What a helix-turn-helix surface asks of a nanobody

The surface covered here is mostly helical, with greasy side chains lying beside acidic ones and a few loop and strand residues at the edge. It belongs to a helix-turn-helix domain-containing protein from Alphaproteobacteria; such domains commonly bind DNA. The binder is a nanobody, numbered sequentially along the chain shown. Structures and outcomes alike are computed, taken from a model's reading of the interface, and nothing has been measured.

Target sequence: MTDDAEIRAQTAREVCPFLSAKQTAFHLGISPNTLRGMRLAGKGPKARRHGHNWRYHIDDIETWSLARSGGEDDA

Starting binder, the first parent sequence: EVQLVESGGGLVQAGESLRLSCAASGSTSSILVMGWYRQPPGKQREGVAAIFSNGRTIYAESVKGRFAISKANAKNTVYLQMNSLRPEDTAVYYCKVSILEAPYWGQGTQVTVSS

Structure prediction before any mutation:
């Protein structure tokens, strides 16, 4: 139905795609404590303060994830 | 929920091109970012390219100038055009889409580049 296409467009326009720290950690496959530690050390995806909480834009999450994932030694 | 179907992989010679496709279905109006990752043999998965909802693209340095990501919004499909392929591009390539609730990954498609 044409309603699905219109709903998609409205969702894209209306969504401010900021994620909570918990959602961000889930997206990155790390614990929330690891994400917090990275933030406190000045590392990780760009974080933005909103009141008592931290928020992360999905674009910044994916930018960081894409750049970060090549960090490998064999160990 | 989003389902991803990848295609376009295969065996090619160095210097040749391939085009990967990833078609998304399900709750596709929720997709915020689409992209490609790859896992070379014996190595960890690494980022290749991403395309954002506003059309902006980003690339890993190793593929800039050779690979191009694009999307067909009406078909909820993301493409990776891979030109000037090198043996080190050999990997399983994974489509990734991100919605607010979760990332979703494709099953992977093998790309093998022989010298």
């Amino acid at each position: 139905m044409t309603d699905d296409a219109e709903i998609r467009a409205q969702t894209a326009r209306e969504v401010c795609p900021f994620l909570s720290a918990k959602q961000t950690a889930f997206h990155l496959g790390i614990s929330p404590n690891t994400l917090r530690g990275m933030r406190l050390a000045g590392k990780g995806p760009k974080a933005r303060r909103h009141g008592h909480n931290w928020r992360y834009h999905i674009d910044d999450i994916e930018t960081w994830s894409l750049a970060r994932s090549g960090g490998e030694d064999d160990a | 929920e989003v389902q991803l179907v990848e295609s376009g992989g295969g065996l090619v010679q160095a210097g040749e091109s391939l085009r990967l496709s990833c078609a998304a279905s399900g709750s596709t109006s929720s997709i915020l970012v689409m992209g490609w990752y790859r896992q070379p043999p014996g190595k960890q998965r690494e980022g290749v390219a991403a395309i954002f909802s506003n059309g902006r693209t980003i690339y890993a340095e190793s593929v800039k100038g050779r690979f191009a990501i694009s999307k067909a919004n009406a078909k909820n499909t993301v493409y990776l055009q891979m030109n000037s392929l090198r043996p080190e591009d050999t990997a399983v390539y994974y489509c990734k889409v991100s919605i607010l609730e979760a990332p979703y990954w494709g099953q992977g498609t093998q790309v093998t580049v022989s010298s």

In the starting model, CDR1 and CDR2 of the binder lie against target Ile58, Asp59, Glu62, Thr63 and Leu66. CDR3 reaches target Leu19, Phe26 and His27, and binder Lys96 forms a salt bridge with target Glu62. Each variant below is compared with the parent sequence of that moment, and a swap is carried forward only if the variant is predicted to be better.

Quick sanity check on Phe52Tyr: gain, loss, or wash?
Result: A predicted loss, so the parent sequence stays. Phe52, in CDR2, packs against target Asp59, whereas the model finds no reliable placement for Tyr52. The added hydroxyl makes the ring more polar, which may not suit this spot in the starting pose.

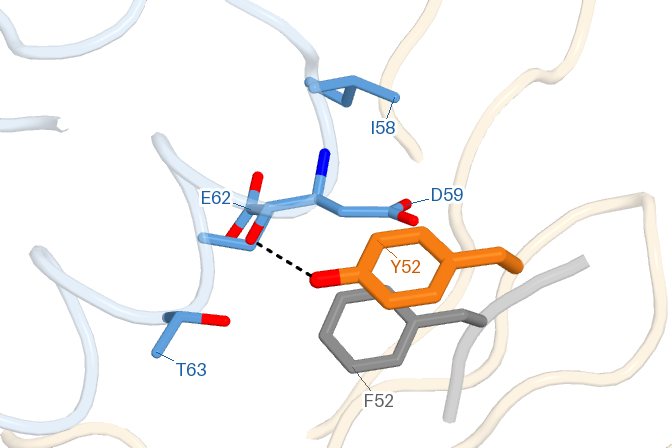
Close-up of Phe52Tyr with target Ile58, Asp59, Glu62 and Thr63; the old side chain is gray, the new one orange and the target blue. The close-ups each come from a single predicted structure, whose polar contacts are dashed; the text goes by what most predictions agree on, which may be fewer bonds.

If we introduced Tyr59Phe, should we expect the binder to improve?
Result: No, expect no meaningful change; the parent sequence is kept. Binder residue 59, in CDR2, only grazes target Leu66, before and after the swap. Removing a hydroxyl that makes no modelled bond probably costs little.

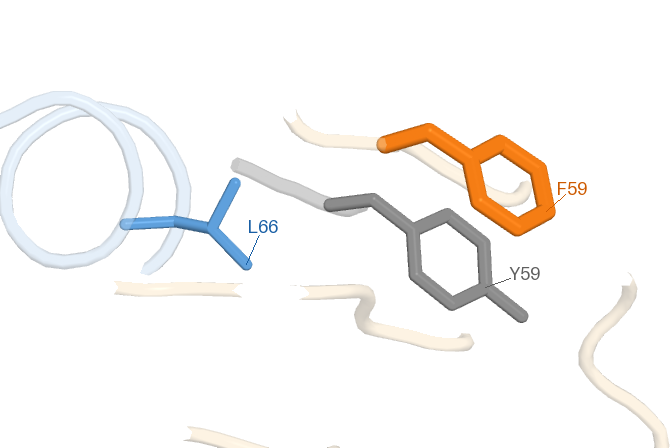
Close-up of Tyr59Phe beside target Leu66.

Categorise Pro103Val: affinity-enhancing, affinity-reducing, or affinity-neutral.
Result: Affinity-reducing, by prediction, and not carried forward. Pro103, late in CDR3, rests on target His27; Val103 has no dependable modelled position. Proline's ring stiffens the backbone and valine does not, so lost rigidity is a possible reason.

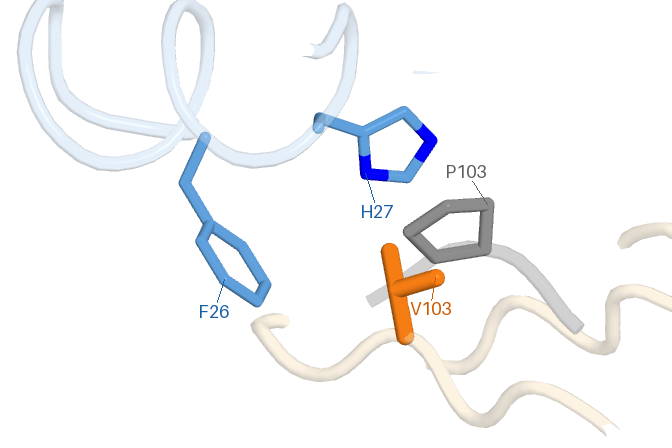
Close-up of Pro103Val with target Phe26 and His27.

Does the variant combining Ile58Phe, Ser98Asp and Pro103Tyr lose affinity for the target?
Result: Yes, affinity is predicted to be lost, and the parent sequence remains. Before the swaps, binder Ile58 (CDR2) packs on target Thr63 and Leu66, Ser98 (CDR3) hydrogen-bonds to target Glu62, and Pro103 (CDR3) covers His27. None of the three replacements is placed with confidence. Asp98 would bring negative charge towards acidic Glu62, a plausible handicap, but the swaps came together and the blame cannot be divided.

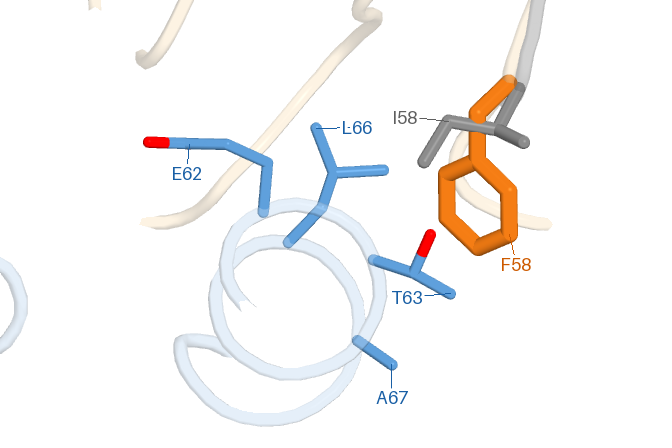
Close-up of Ile58Phe, laid onto the earlier design's pose, with target Glu62, Thr63, Leu66 and Ala67.

Rank Ser29Trp against the parent sequence: which binds the target more strongly?
Result: Neither; they are predicted to be equivalent, so the parent sequence stands. Ser29, in CDR1, has no steady contact with the target. Trp29 packs on target Arg8 and Thr11, yet the prediction does not reward it, and the contacts alone do not say why.

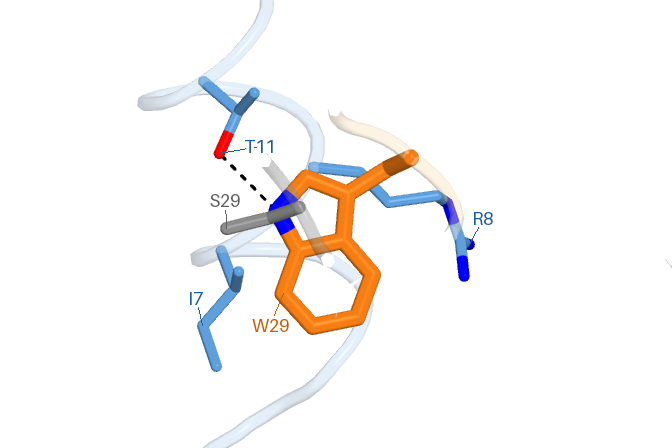
Close-up of Ser29Trp with target Ile7, Arg8 and Thr11.

Does Ile58Trp improve binding, or is it a liability?
Result: It is predicted to improve binding, and the variant becomes the new parent sequence. In CDR2, Ile58 packs on target Thr63 and Leu66, while Trp58 packs on Leu66 and Ala67. The pose shifts as well: binder Ala50 now meets Leu66, and Phe52 gains target Glu62 and Thr63. Tryptophan's broad aromatic surface probably suits this greasy patch.

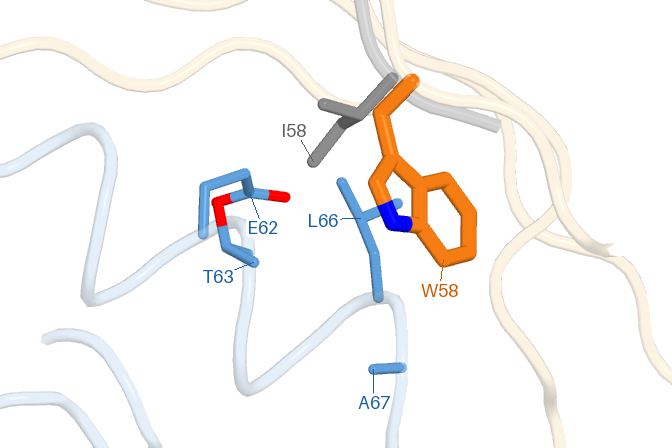
Close-up of Ile58Trp with target Glu62, Thr63, Leu66 and Ala67.

Quick sanity check on Leu32Phe, Ser53Gly and Leu100Asn together: gain, loss, or wash?
Result: A predicted wash; none of the three is carried forward. Phe32 (CDR1) keeps target Ile58 and adds Val15 and Pro17. Gly53 (CDR2) gives up Ser53's hydrogen bonds to target Asp59. Asn100 (CDR3) trades Leu100's packing on Pro17 and Leu19 for hydrogen bonds to Gln23 and the backbone of Cys16, plus packing on Glu14. Phe52 also loses its contacts with Glu62 and Thr63. Gains and losses may cancel, but the set cannot show what each swap contributes.

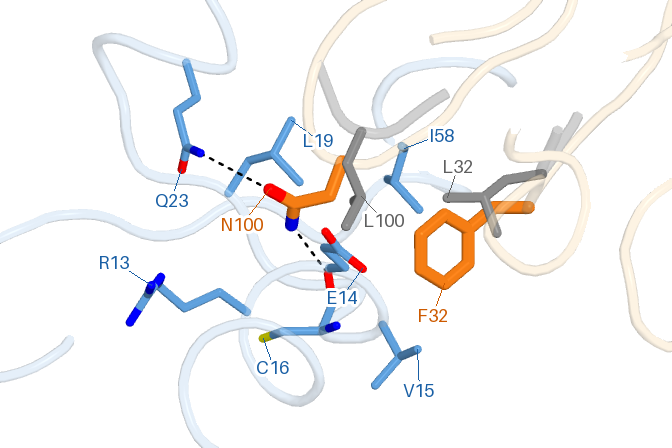
Close-up of Leu100Asn and Leu32Phe with target Arg13, Glu14, Val15, Cys16, Leu19, Gln23 and Ile58.

If we introduced Trp58Thr, should we expect the binder to improve?
Result: No, expect a steep decline; the parent sequence keeps Trp58. That CDR2 side chain packs on target Leu66 and Ala67, and Thr58 finds no trustworthy position. Threonine is small and partly polar, so it probably cannot replace the lost aromatic surface.

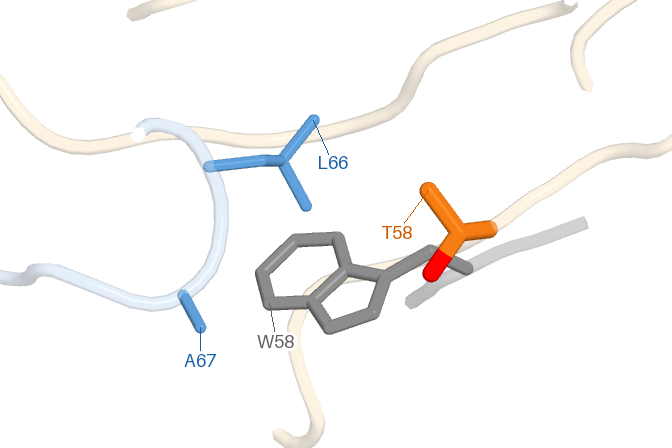
Close-up of Trp58Thr with target Leu66 and Ala67.

Categorise Ser53Ile, Ile99Leu and Glu101Tyr together: affinity-enhancing, affinity-reducing, or affinity-neutral.
Result: Affinity-reducing, by prediction, so the parent sequence is unchanged. In CDR2, Ile53 loses Ser53's hydrogen bonds to target Asp59 and merely brushes Arg8. In CDR3, residue 99 keeps its backbone hydrogen bond to His27, and Tyr101 packs on Gln23 where Glu101 only grazed Phe26 and His27. The pose moves, and Phe52 loses Thr63 and Leu66. Isoleucine cannot make side-chain hydrogen bonds, which may contribute, but no single swap is isolated.

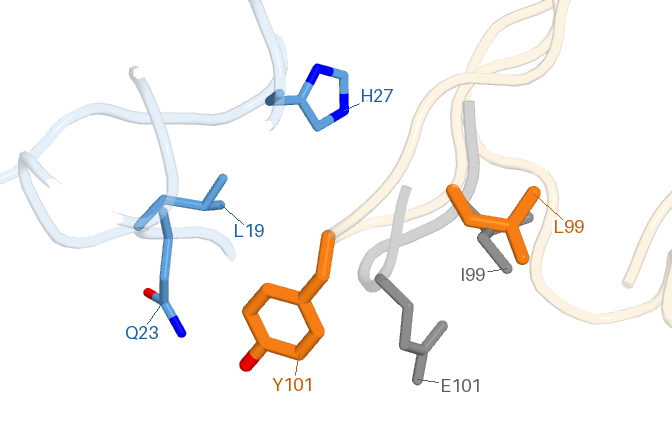
Close-up of Glu101Tyr and Ile99Leu, the old binder laid onto the new pose, with target Leu19, Gln23 and His27.

Does the Leu100Arg variant lose affinity for the target?
Result: No, it is predicted to gain affinity, and it becomes the parent sequence. In CDR3, Leu100 packs on target Pro17 and Leu19. The side chain of Arg100 instead hydrogen-bonds to the backbone of Arg13, Cys16 and Phe18 and packs on Glu14, while the residue's own backbone bond to His27 persists. Arginine's length and positive charge plausibly suit this polar, partly acidic corner, despite the like charge of target Arg55 nearby.

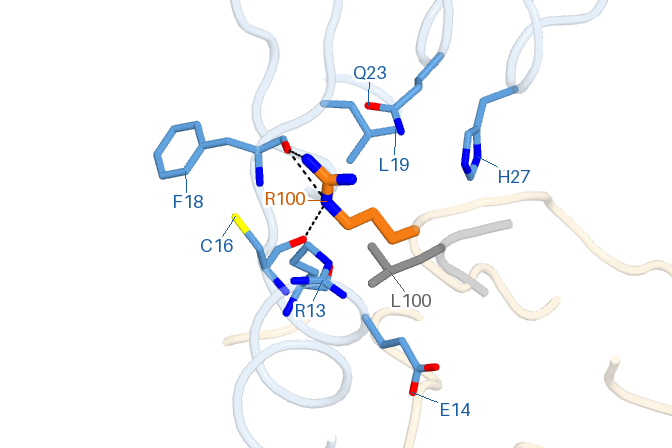
Close-up of Leu100Arg with target Arg13, Glu14, Cys16, Phe18, Leu19, Gln23 and His27.

Rank the variant with Ser30His, Ile99Leu and Ala102Gly against the parent sequence: which binds the target more strongly?
Result: The variant is predicted to be stronger, and all three swaps are carried forward. In CDR1, Ser30 only skims target Glu14 and Val15; His30 packs on both and hydrogen-bonds to Glu14. In CDR3, residues 99 and 102 keep their backbone hydrogen bonds to His27. A polar histidine beside an acidic residue is a plausible source of the gain, but the swaps were not tested apart.

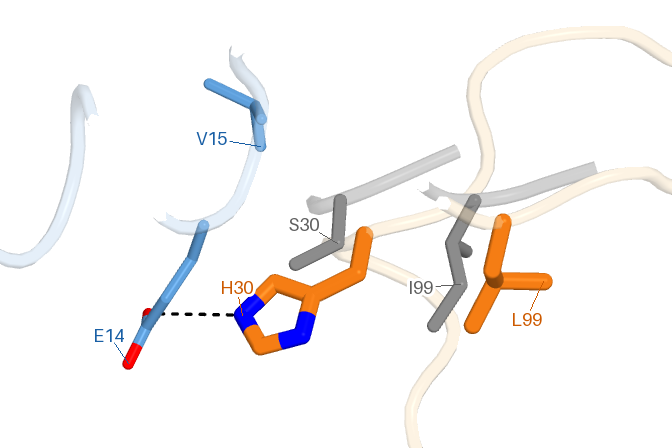
Close-up of Ser30His and Ile99Leu with target Glu14 and Val15.

Does Phe52Tyr, tried again on this newer parent sequence, improve binding, or is it a liability?
Result: Neither; it is predicted to be neutral, and Phe52 stays. This CDR2 phenylalanine now packs on target Asp59, Glu62, Thr63 and Leu66. Tyr52 keeps only the Asp59 packing but hydrogen-bonds to Thr63, and that polar bond may offset the lost contact.

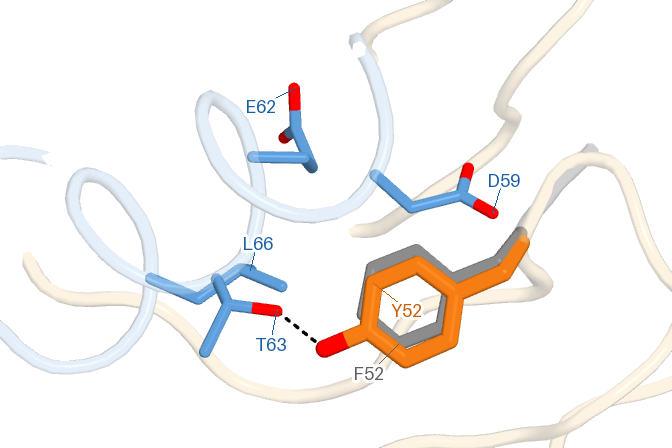
Close-up of Phe52Tyr with target Asp59, Glu62, Thr63 and Leu66.

Quick sanity check on Leu32Val: gain, loss, or wash?
Result: A predicted loss, so Leu32 remains. In CDR1, Leu32 packs on target Val15 and Ile58; Val32 keeps only Ile58. Binder Val33 and Phe52 also lose some of their packing. Valine is shorter, and probably fills this greasy spot less well.

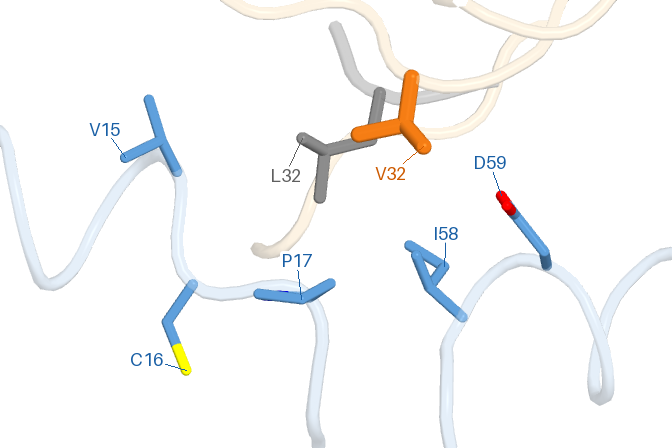
Close-up of Leu32Val with target Val15, Cys16, Pro17, Ile58 and Asp59.

If we introduced Arg100Tyr, should we expect the binder to improve?
Result: No, expect a decline; the parent sequence keeps Arg100. In CDR3, Tyr100 packs on several of the same target residues and gains a hydrogen bond to Gln23. It loses the side-chain bonds to the backbone of Arg13, Cys16 and Phe18, and His30 loses its bond to Glu14. Tyrosine lacks arginine's positive charge, which probably matters beside Glu14.

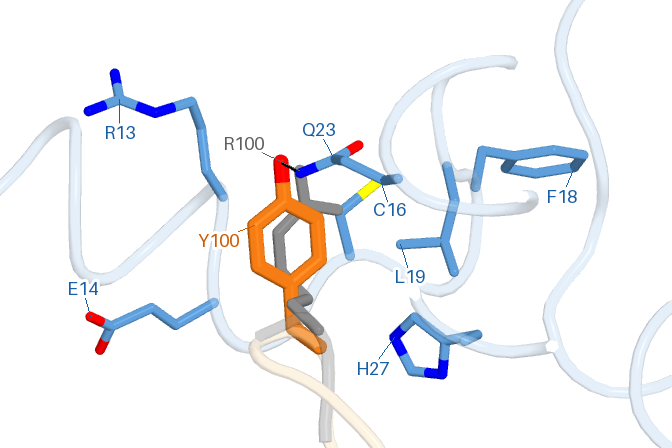
Close-up of Arg100Tyr with target Arg13, Glu14, Cys16, Phe18, Leu19, Gln23 and His27.

Categorise Ser29Ala, Lys96Thr and Gly102Asp together: affinity-enhancing, affinity-reducing, or affinity-neutral.
Result: Strongly affinity-reducing, by prediction, and the parent sequence stays. Ser29 (CDR1) just touches target Val15, Lys96 (CDR3) forms a salt bridge with Glu62, and Gly102 (CDR3) makes a backbone hydrogen bond to His27. No replacement has a reliable modelled position. Threonine carries no charge to pair with Glu62, a likely part of the problem, though the swaps are not separated.

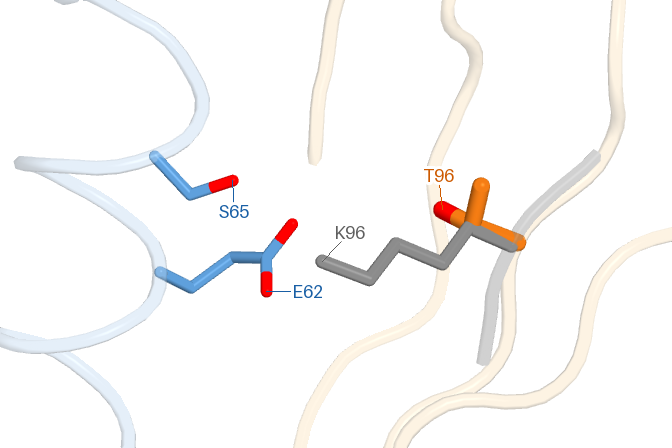
Close-up of Lys96Thr, laid onto the earlier design's pose, with target Glu62 and Ser65.

Does the variant with Ser29Arg, Phe52Ala and Pro103Leu lose affinity for the target?
Result: Yes, a large loss of affinity is predicted, and none of the swaps is kept. Phe52 (CDR2) packs on target Asp59, Glu62, Thr63 and Leu66, Pro103 (CDR3) covers His27, and Ser29 (CDR1) makes only slight contact with Val15. The replacements cannot be placed with confidence. Alanine offers far less surface than phenylalanine, which may contribute, but the three changes arrived together.

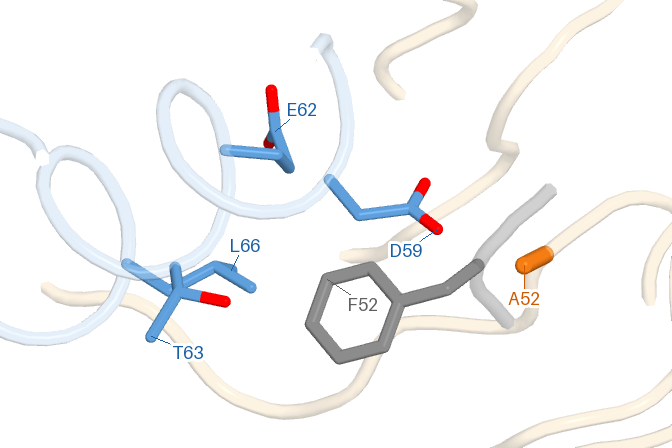
Close-up of Phe52Ala, laid onto the earlier design's pose, with target Asp59, Glu62, Thr63 and Leu66.

The overall best is therefore the parent sequence carrying Ser30His, Ile58Trp, Ile99Leu, Leu100Arg and Ala102Gly. It is predicted to bind far more strongly than the starting binder, though its modelled interface is only moderately confident.

Final binder: EVQLVESGGGLVQAGESLRLSCAASGSTSHILVMGWYRQPPGKQREGVAAIFSNGRTWYAESVKGRFAISKANAKNTVYLQMNSLRPEDTAVYYCKVSLREGPYWGQGTQVTVSS

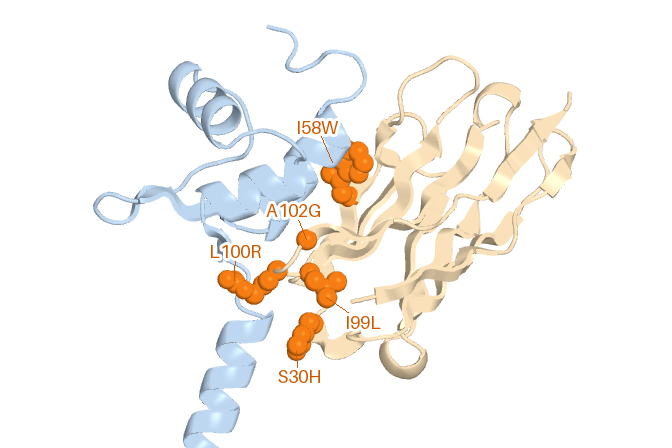
The whole final complex, target pale blue and binder pale orange, with the side chains that differ from the start shown as orange spheres.

What does this target want from a binder? The predictions favor a large aromatic at binder position 58, against target Leu66 and Ala67: Trp beats Ile, and Thr is much worse, while Phe was seen only in a losing combination. At position 100 they favor Arg, which bonds to the target's backbone near Glu14; Leu and Tyr are both predicted to be weaker there.

Position 32 wants a greasy side chain with enough reach. Leu is preferred to Val, and Phe appeared only in a neutral set. Position 52 suits an aromatic: Phe is the safer choice, since Tyr was costly in the first pose and neutral in a later one. Pro103 is best left alone, as Val alone is predicted to hurt and both Tyr and Leu sat in losing sets.

Other lessons are more tentative. Lys96 is worth keeping for its salt bridge with target Glu62, and His30 looks useful beside Glu14, but neither was tested alone. The same doubt covers Leu99 and Gly102, whose backbones bond to His27. Ser53 bonds to Asp59, yet its replacements came only in mixed sets, one neutral and one worse. Positions 29 and 59 offered no gain. Above all, avoid small side chains where broad packing is needed, and be wary of negative charge facing the target's acidic residues.